Designing a minibinder against a TetR family regulator

The target is a TetR family transcriptional regulator from Arthrobacter nitrophenolicus.

Target sequence: MAHETSMSLASIYYHFQGKPELFTACVFEVSHRIMNATSSQEPSEKLLQTREAVNLVWTWAEHHREEARLLYVWAVAGPPEAKAVRHRFEEYYVRRARRRMRRVGGSTPLDFAVERLASRTYMSLAMGVAEAWVEEHPLGGTLDQHRIAAALAEVSVRLTGVP

Starting minibinder sequence: DDDDDDDDDEDEAIDELFPRMRRFLRQIRRIPSREDRRRIFRQFKRDVRREYGDELDDEDVEIVLFFGLPGYPDLRAVLRED

Here is the predicted structure of the unmutated complex.
Amino acid sequence: MAHETSMSLASIYYHFQGKPELFTACVFEVSHRIMNATSSQEPSEKLLQTREAVNLVWTWAEHHREEARLLYVWAVAGPPEAKAVRHRFEEYYVRRARRRMRRVGGSTPLDFAVERLASRTYMSLAMGVAEAWVEEHPLGGTLDQHRIAAALAEVSVRLTGVP
Amino acid sequence: DDDDDDDDDEDEAIDELFPRMRRFLRQIRRIPSREDRRRIFRQFKRDVRREYGDELDDEDVEIVLFFGLPGYPDLRAVLRED
């Protein structure tokens, strides 16, 4: 189980000195930057494939570790407004994954249940791996970061069925 | 269940909306009055919901607009009720 002591409210309070609006603004800014990096930027561009999107997010987090820690780790135990921002960030990707999976899935009640569960599982997996990577490097201690990003991209494709 | 061509429409609409938000932000930065910015944003929100209402439900629009407003927490508050 991940250790939540580094994520205590006291730890967040010391870092931001009781300025929950500043903390929330930072969580928002990080979320915005990641969402921009994973979106098609021109109307004629093809949608990013799952592999490309995962690799962009992971590469961004490697180069912006403090910002990534704020979104993926500290916001979990942050003030209510920051938790709401993080939740909407997750919902954006869950909803996007569900829509893409719906295109390739069937139409039975079981197919819809698989779609919903897989998209939730995908997002939970991505957030949990990012948390572990940022805080402790348990996955990256023996593997180079490029291989871990590629593995996450492959797991995401296999879980969602969407390349 | 249909495979009839809506398979990319929602994601494409979302991706079109982000650059539209960036253009809107450039416009808004030039407007000094806080009240004028809010009024213009309310109209922009109505326009977006009308134009994208066939592809996106209100929650999709709200999420994209929410994250498209860095630096304007007061405009994000307007979004909450409308």
């Amino acid at each position: 189980m991940a250790h939540e002591t580094s994520m205590s409210l006291a730890s967040i309070y010391y870092h931001f000195q009781g300025k929950p609006e500043l903390f929330t603004a930072c969580v928002f800014e990080v979320s915005h930057r990641i969402m921009n990096a994973t979106s098609s930027q021109e109307p004629s561009e093809k949608l990013l494939q799952t592999r490309e999107a995962v690799n962009l997010v992971w590469t961004w987090a490697e180069h912006h570790r403090e910002e990534a820690r704020l979104l993926y780790v500290w916001a979990v135990a942050g003030p209510p407004e920051a938790k709401a921002v993080r939740h909407r960030f997750e919902e954006y990707y869950v909803r996007r994954a569900r829509r893409r999976m719906r295109r390739v899935g069937g139409s039975t009640p079981l197919d819809f249940a698989v779609e919903r569960l897989a998209s939730r599982t995908y997002m939970s997996l991505a957030m949990g791996v990012a948390e572990a990577w940022v805080e402790e490097h348990p996955l990256g201690g023996t593997l180079d970061q490029h291989r871990i990003a590629a593995a996450l991209a492959e797991v995401s494709v296999r879980l969602t069925g969407v390349p | 269940d249909d495979d009839d061509d809506d398979d990319d429409d929602e994601d494409e609409a979302i991706d079109e909306l982000f650059p539209r938000m960036r253009r809107f932000l450039r416009q808004i930065r030039r407007i000094p009055s806080r009240e004028d910015r809010r009024r213009i944003f309310r109209q922009f929100k109505r326009d977006v919901r009308r134009e994208y209402g066939d592809e996106l439900d209100d929650e999709d629009v709200e999420i994209v607009l929410f994250f498209g407003l860095p630096g304007y927490p007061d405009l994000r508050a307007v979004l909450r009720e409308d």

All structures and binding effects described here are model predictions, and experiments might show something different.

1. The first round makes D15Q and I63L in the starting design, our initial template (the best design so far). Binder D15, in helix 1, hydrogen bonds to target S40 and forms a salt bridge with R96, while I63, in helix 3, rests against target Y92. The pair is predicted to diminish binding, and the template stays. The variant has no reliable placement on the target, so its contacts cannot be read. Glutamine can hydrogen bond but lacks the charge for a salt bridge, which is one possible cost.

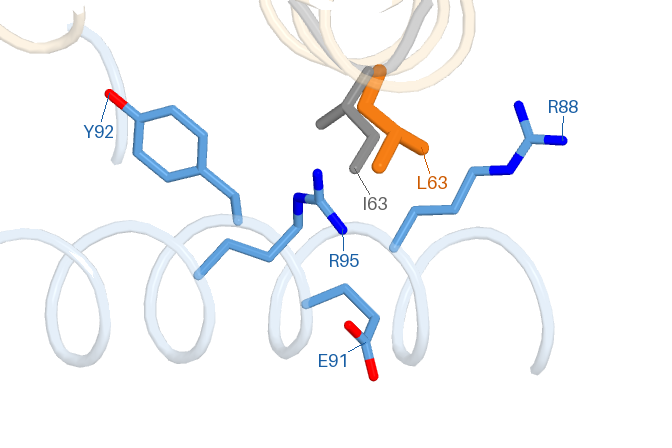
I63L near target R88, E91, Y92 and R95, overlaid on the template's pose, with the old side chain gray, the new one orange and target residues blue. These views use one predicted model apiece and draw its polar contacts as dashes; the text counts only contacts that most of the models share.

2. Next come D60L and R76F. Binder D60, in helix 3, forms salt bridges with target R95 and R99, and R76, in helix 4, lies against target F28. The variant is a far poorer predicted binder, with no well-defined binding mode, and is dropped. Phenylalanine could in principle suit an aromatic neighbor, but leucine offers the target's arginines no countercharge, which may be the larger problem.

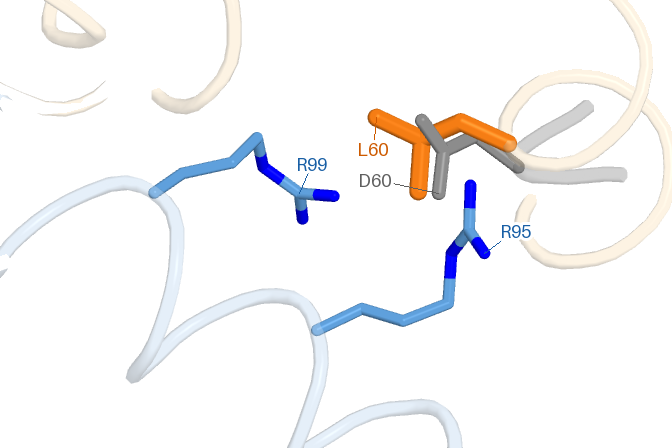
D60L near target R95 and R99, overlaid on the template's pose.

3. This round combines R29E with I63L. Binder R29, in helix 1, has no consistent contact with the target, and I63 touches target Y92. The combination is computed to be favorable and becomes the template. E29 also stays clear of the interface, while L63 now lies against target R88 and E91. Leucine branches farther from the backbone than isoleucine and may fit their aliphatic stems better; R29E may help by making the binder more negative opposite an arginine-rich surface. Neither substitution is isolated, but the result points toward D15Q as the trouble in round 1.

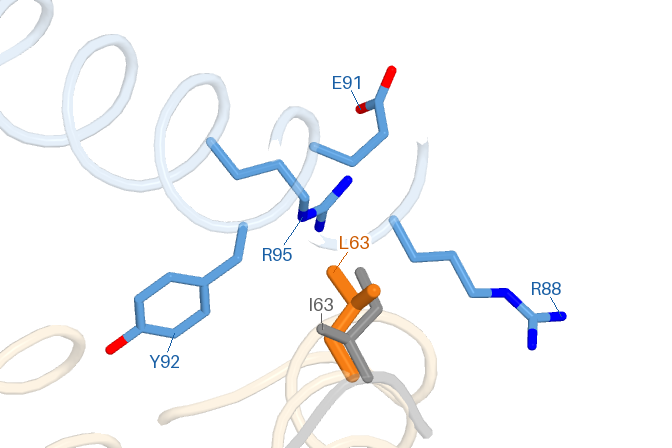
I63L with target R88, E91, Y92 and R95.

4. D11E and D60E each lengthen an acidic side chain by one carbon. In the template, D11 of helix 1 touches target L47 and pairs with R99, R100 and R103, while D60 pairs with target R95 and R99. Predicted binding diminishes, so both aspartates stay. The binder adopts another pose, with E11 just grazing target E21 and E60 against target K19 and L22. Since charge is unchanged, side-chain reach probably matters at one or both positions.

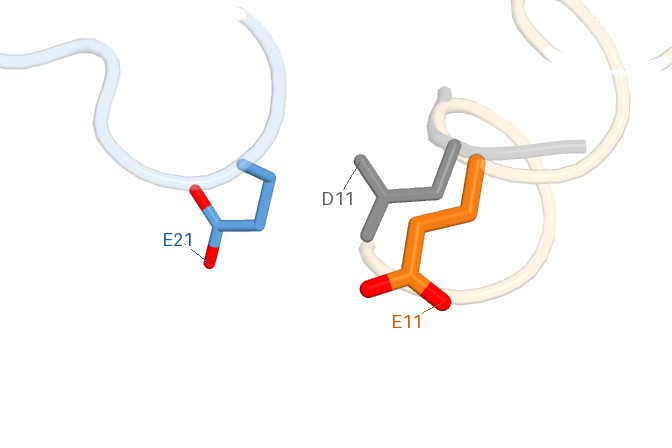
D11E near target E21, with the template overlaid on the variant's pose.

5. The substitutions here are L63M and P70Q. Binder L63 contacts target R88 and E91, and P70, in the loop after helix 3, sits against target H32. Together they are computed to be strongly unfavorable and are discarded. The model cannot place this variant with confidence. Proline restrains the backbone, so glutamine may loosen the loop, and flexible methionine may fill leucine's space less snugly.

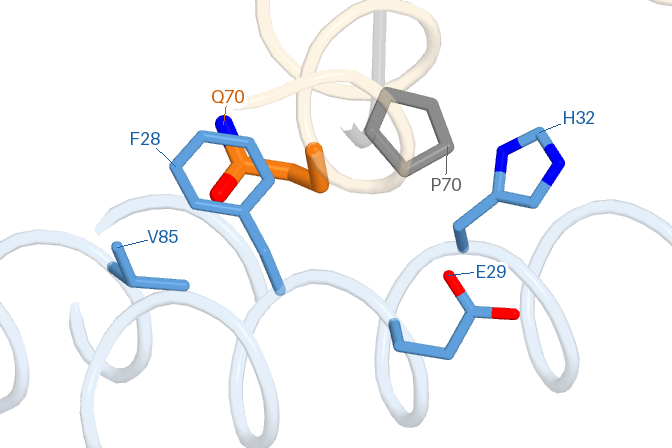
P70Q near target F28, E29, H32 and V85, overlaid on the template's pose.

6. D15Q is now paired with R76F. Binder D15 touches target S39 and S40, hydrogen bonds to the S40 backbone and forms a salt bridge with R96; R76 lies against target F28. This is a poorer predicted binder, and the template stands. In the new pose, Q15 has no lasting target contact and F76 meets target E4. Losing the aspartate's polar network could explain the relocation, although R76F may contribute too.

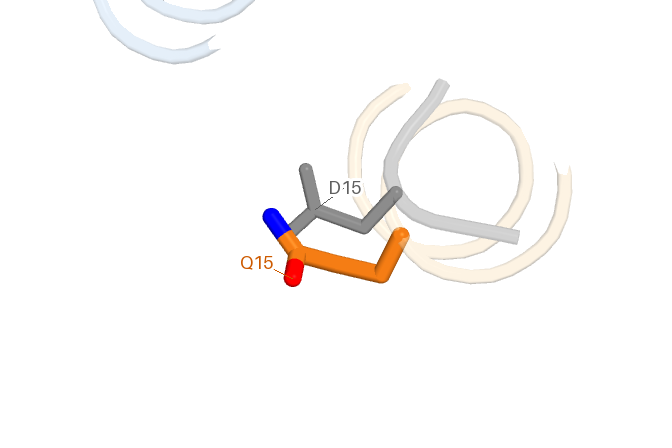
D15Q, with the template overlaid on the variant's pose and no target residue near enough to draw.

7. This round tries F18H and E59Q. Binder F18, in helix 1, rests on target Y92. E59, in helix 3, forms a salt bridge with target R95 but also lies near the like-charged E91. The pair is predicted to diminish binding sharply and is not kept. No trustworthy pose emerges. Any relief from repulsion is probably outweighed by losing the salt bridge, by putting a smaller, more polar ring against Y92, or by both.

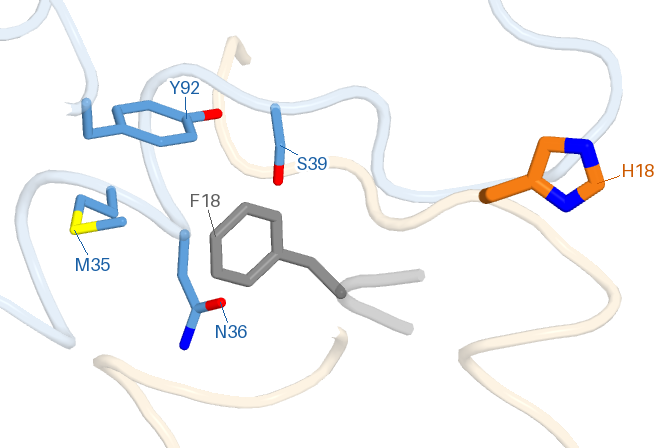
F18H near target M35, N36, S39 and Y92, overlaid on the template's pose.

8. L63Q and F66V alter the same face of helix 3. Binder L63 touches target R88 and E91, and F66 lies against target F28, V85 and R88. The result is a much poorer predicted binder whose placement is uncertain, so the template remains. Glutamine is polar and valine is far smaller than phenylalanine, so the likely cost is less buried nonpolar surface.

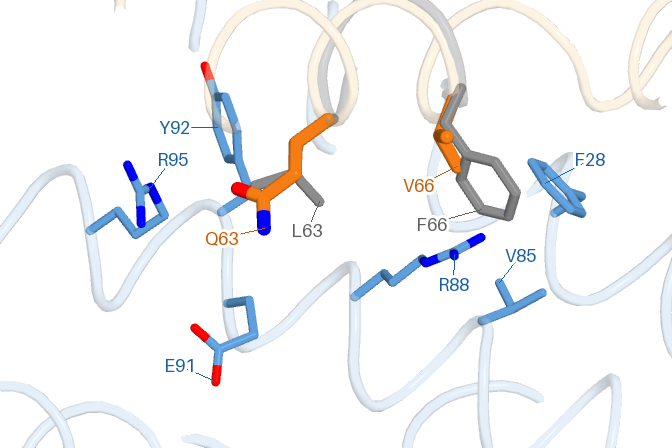
L63Q and F66V near target F28, V85, R88, E91, Y92 and R95, overlaid on the template's pose.

9. D15E comes with P70S. Binder D15 engages target S39, S40 and R96, and P70 contacts target H32. The change is computed to be unfavorable and is set aside. The pose shifts: E15 has no stable partner, S70 makes hydrogen bonds with target R33 and E67, and binder F67 loses its backbone hydrogen bond to target H32. Charge alone may not suffice at position 15, though a more flexible loop could also explain the shift.

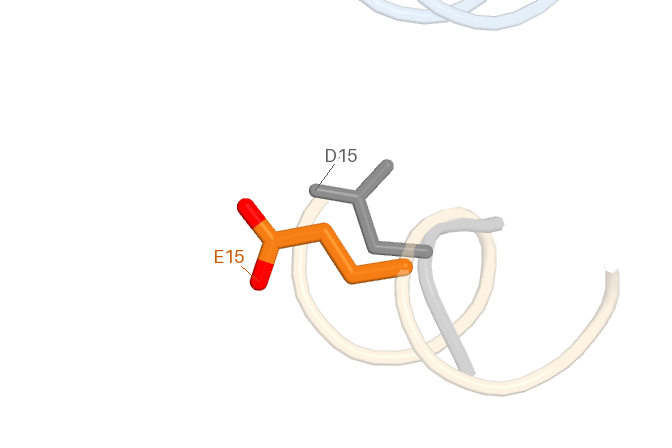
D15E, with the template overlaid on the variant's pose and no target residue within drawing range.

10. D8Q and P19R both lie in helix 1. Binder D8 touches target L47 and forms a salt bridge with R103, while P19 has no regular target contact. The pair is predicted to boost binding greatly and becomes the template. Q8 only brushes L47 and R103, but R19 hydrogen bonds to target S40, including its backbone, and lies along Q41, E42 and P43. Binder E12 also gains contact with target L47, and L63 with target Y92. Arginine's long reach into this target loop is the likeliest benefit, and removing a proline may steady the helix, though neither substitution is tested alone.

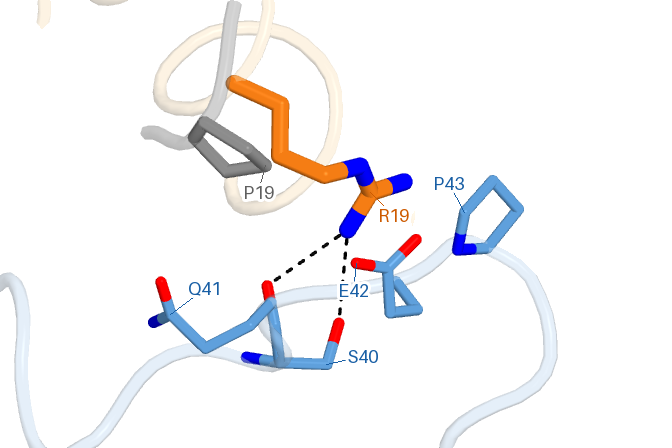
P19R with target S40, Q41, E42 and P43.

11. The next substitutions are D15I and L69E. Binder D15 touches target S39, hydrogen bonds to S40 and pairs with R96; loop residue L69 only skims target F28. Predicted binding diminishes severely, and neither is carried forward. The variant lacks a dependable pose. Isoleucine can supply none of the aspartate's side-chain polar bonds, and glutamate may be poorly suited to the edge of a nonpolar patch.

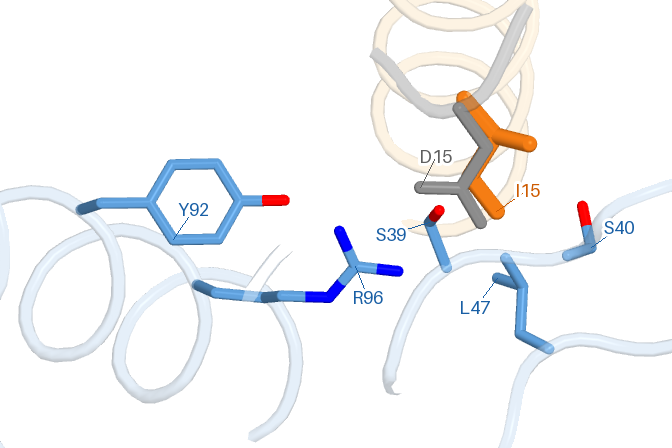
D15I near target S39, S40, L47, Y92 and R96, overlaid on the template's pose.

12. R19G is combined with D60E. Binder R19 runs along the target loop from S40 to P43, and D60 pairs with target R95 and R99. The model rates this a far poorer predicted binder and finds no convincing pose, so the template is unchanged. Glycine removes the side chain that reaches the loop and tends to weaken helices. That fits a useful role for R19, but D60E may share the responsibility.

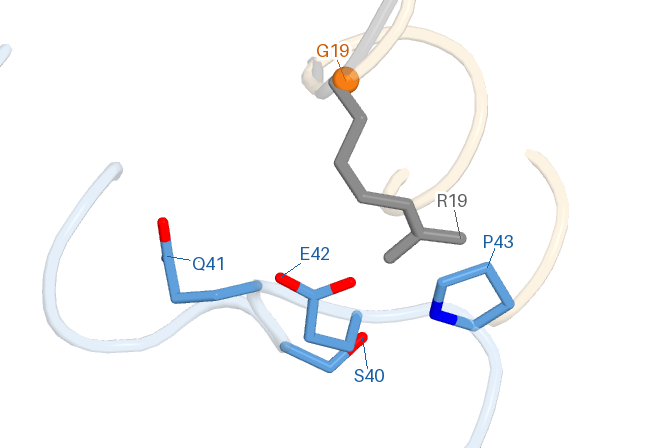
R19G near target S40, Q41, E42 and P43, overlaid on the template's pose.

13. This round makes D11E and F66Y. Binder D11 touches target L47 and R96 and pairs with R99 and R103; F66 contacts target F28, V85 and R88. The substitutions are computed to be unfavorable together and are dropped. E11 stays by L47 and now pairs with R96, R99 and R100, giving up R103. Y66 keeps F28 and R88 but loses V85. The added hydroxyl may fit this nonpolar spot badly, or the rearranged salt bridges may be less effective.

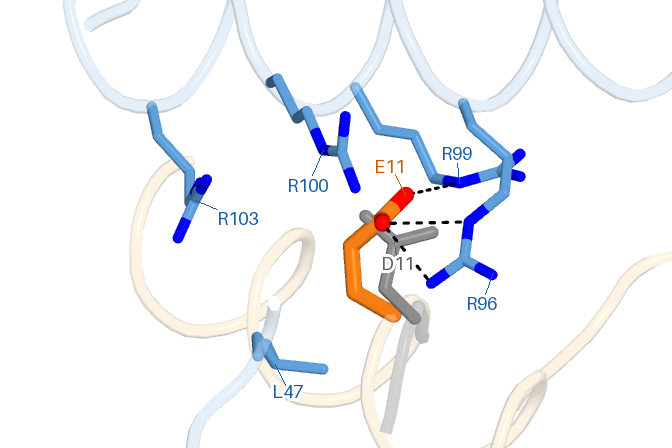
D11E with target L47, R96, R99, R100 and R103.

14. Now come D7W and F67L. Binder D7, in helix 1, touches target R103 and makes a backbone hydrogen bond with it. F67, in helix 3, nestles among target F28, S31, M35, V85, R88 and F89. The pair is predicted to diminish binding greatly, and the template stays. W7 lies against target R102 and R103. L67 keeps the backbone hydrogen bond to H32 and reaches Y92, but loses F28, S31 and V85. Elsewhere, binder Q8 and P70 gain contacts, while E12 loses target L47 and D15 loses target S39 and the S40 backbone. Leucine probably underfills the pocket, though tryptophan may also disturb helix 1.

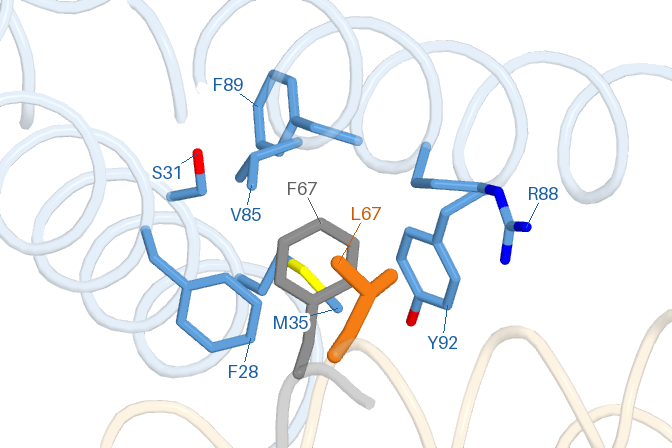
F67L with target F28, S31, M35, V85, R88, F89 and Y92.

15. D15A and D60F replace aspartates with nonpolar residues. Binder D15 bonds with target S40 and R96, and D60 with target R95 and R99. The computed effect is highly unfavorable, with no settled pose, and the variant is discarded. Both helices lose a countercharge for the target's arginines, a plausible reason for so large an effect.

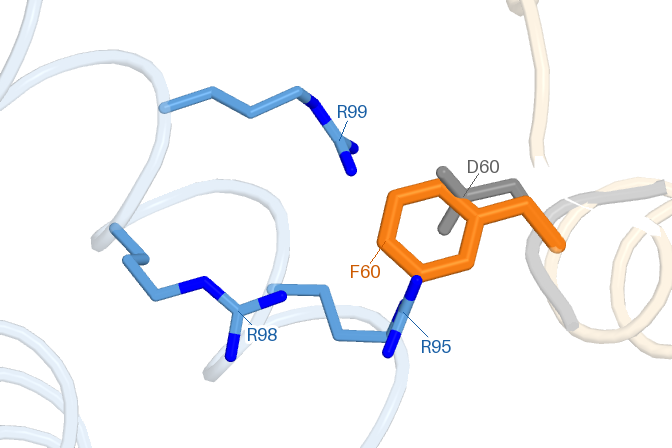
D60F near target R95, R98 and R99, overlaid on the template's pose.

16. D15Q and D60E put longer polar side chains at the same positions, where the template's aspartates meet target S40 and R96, and R95 and R99, respectively. This is a much poorer predicted binder and is not retained. The pose changes, leaving Q15 faintly touching target A25 and E60 against target K19 and L22, as in round 4. The original site seems to depend on short, acidic side chains at one or both positions.

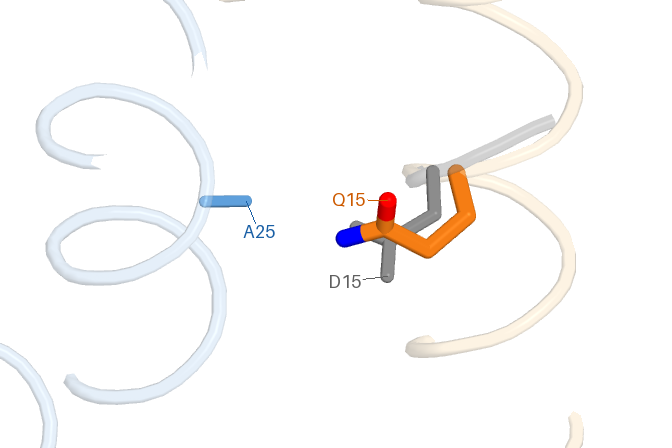
D15Q near target A25, with the template overlaid on the variant's pose.

The best design overall comes from round 10 and carries D8Q, P19R, R29E and I63L. It is a far better predicted binder than the starting design, and its interface is modelled with confidence.

Final minibinder sequence: DDDDDDDQDEDEAIDELFRRMRRFLRQIERIPSREDRRRIFRQFKRDVRREYGDELDDEDVELVLFFGLPGYPDLRAVLRED

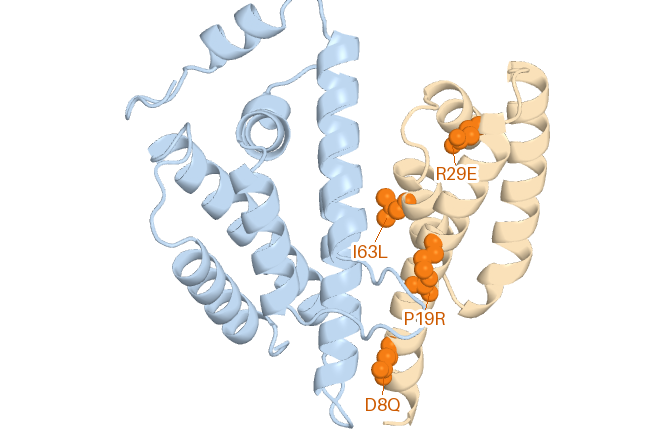
The final complex, with the target pale blue, the binder pale orange and side chains that differ from the start as orange spheres.

The predictions favor a binder that meets the target's R95, R96, R99 and R103 with acidic side chains, especially aspartates at binder positions 11, 15 and 60. Every variant that replaces one of these is a poorer predicted binder, even with glutamate. The acid at position 8 appears dispensable, at least alongside arginine at 19, which reaches the target's S40 to P43 loop.

On the nonpolar surface, the predictions favor phenylalanine at binder position 18 against target M35 and Y92, leucine at 63 against R88 and Y92, and phenylalanines at 66 and 67 in the patch around F28, V85 and F89, with proline at 70 beside target H32. They argue against shrinking these side chains or making them more polar, against lengthening or neutralizing the key aspartates, and against glycine at 19. Because every round changes two residues, these preferences for individual positions remain inferences.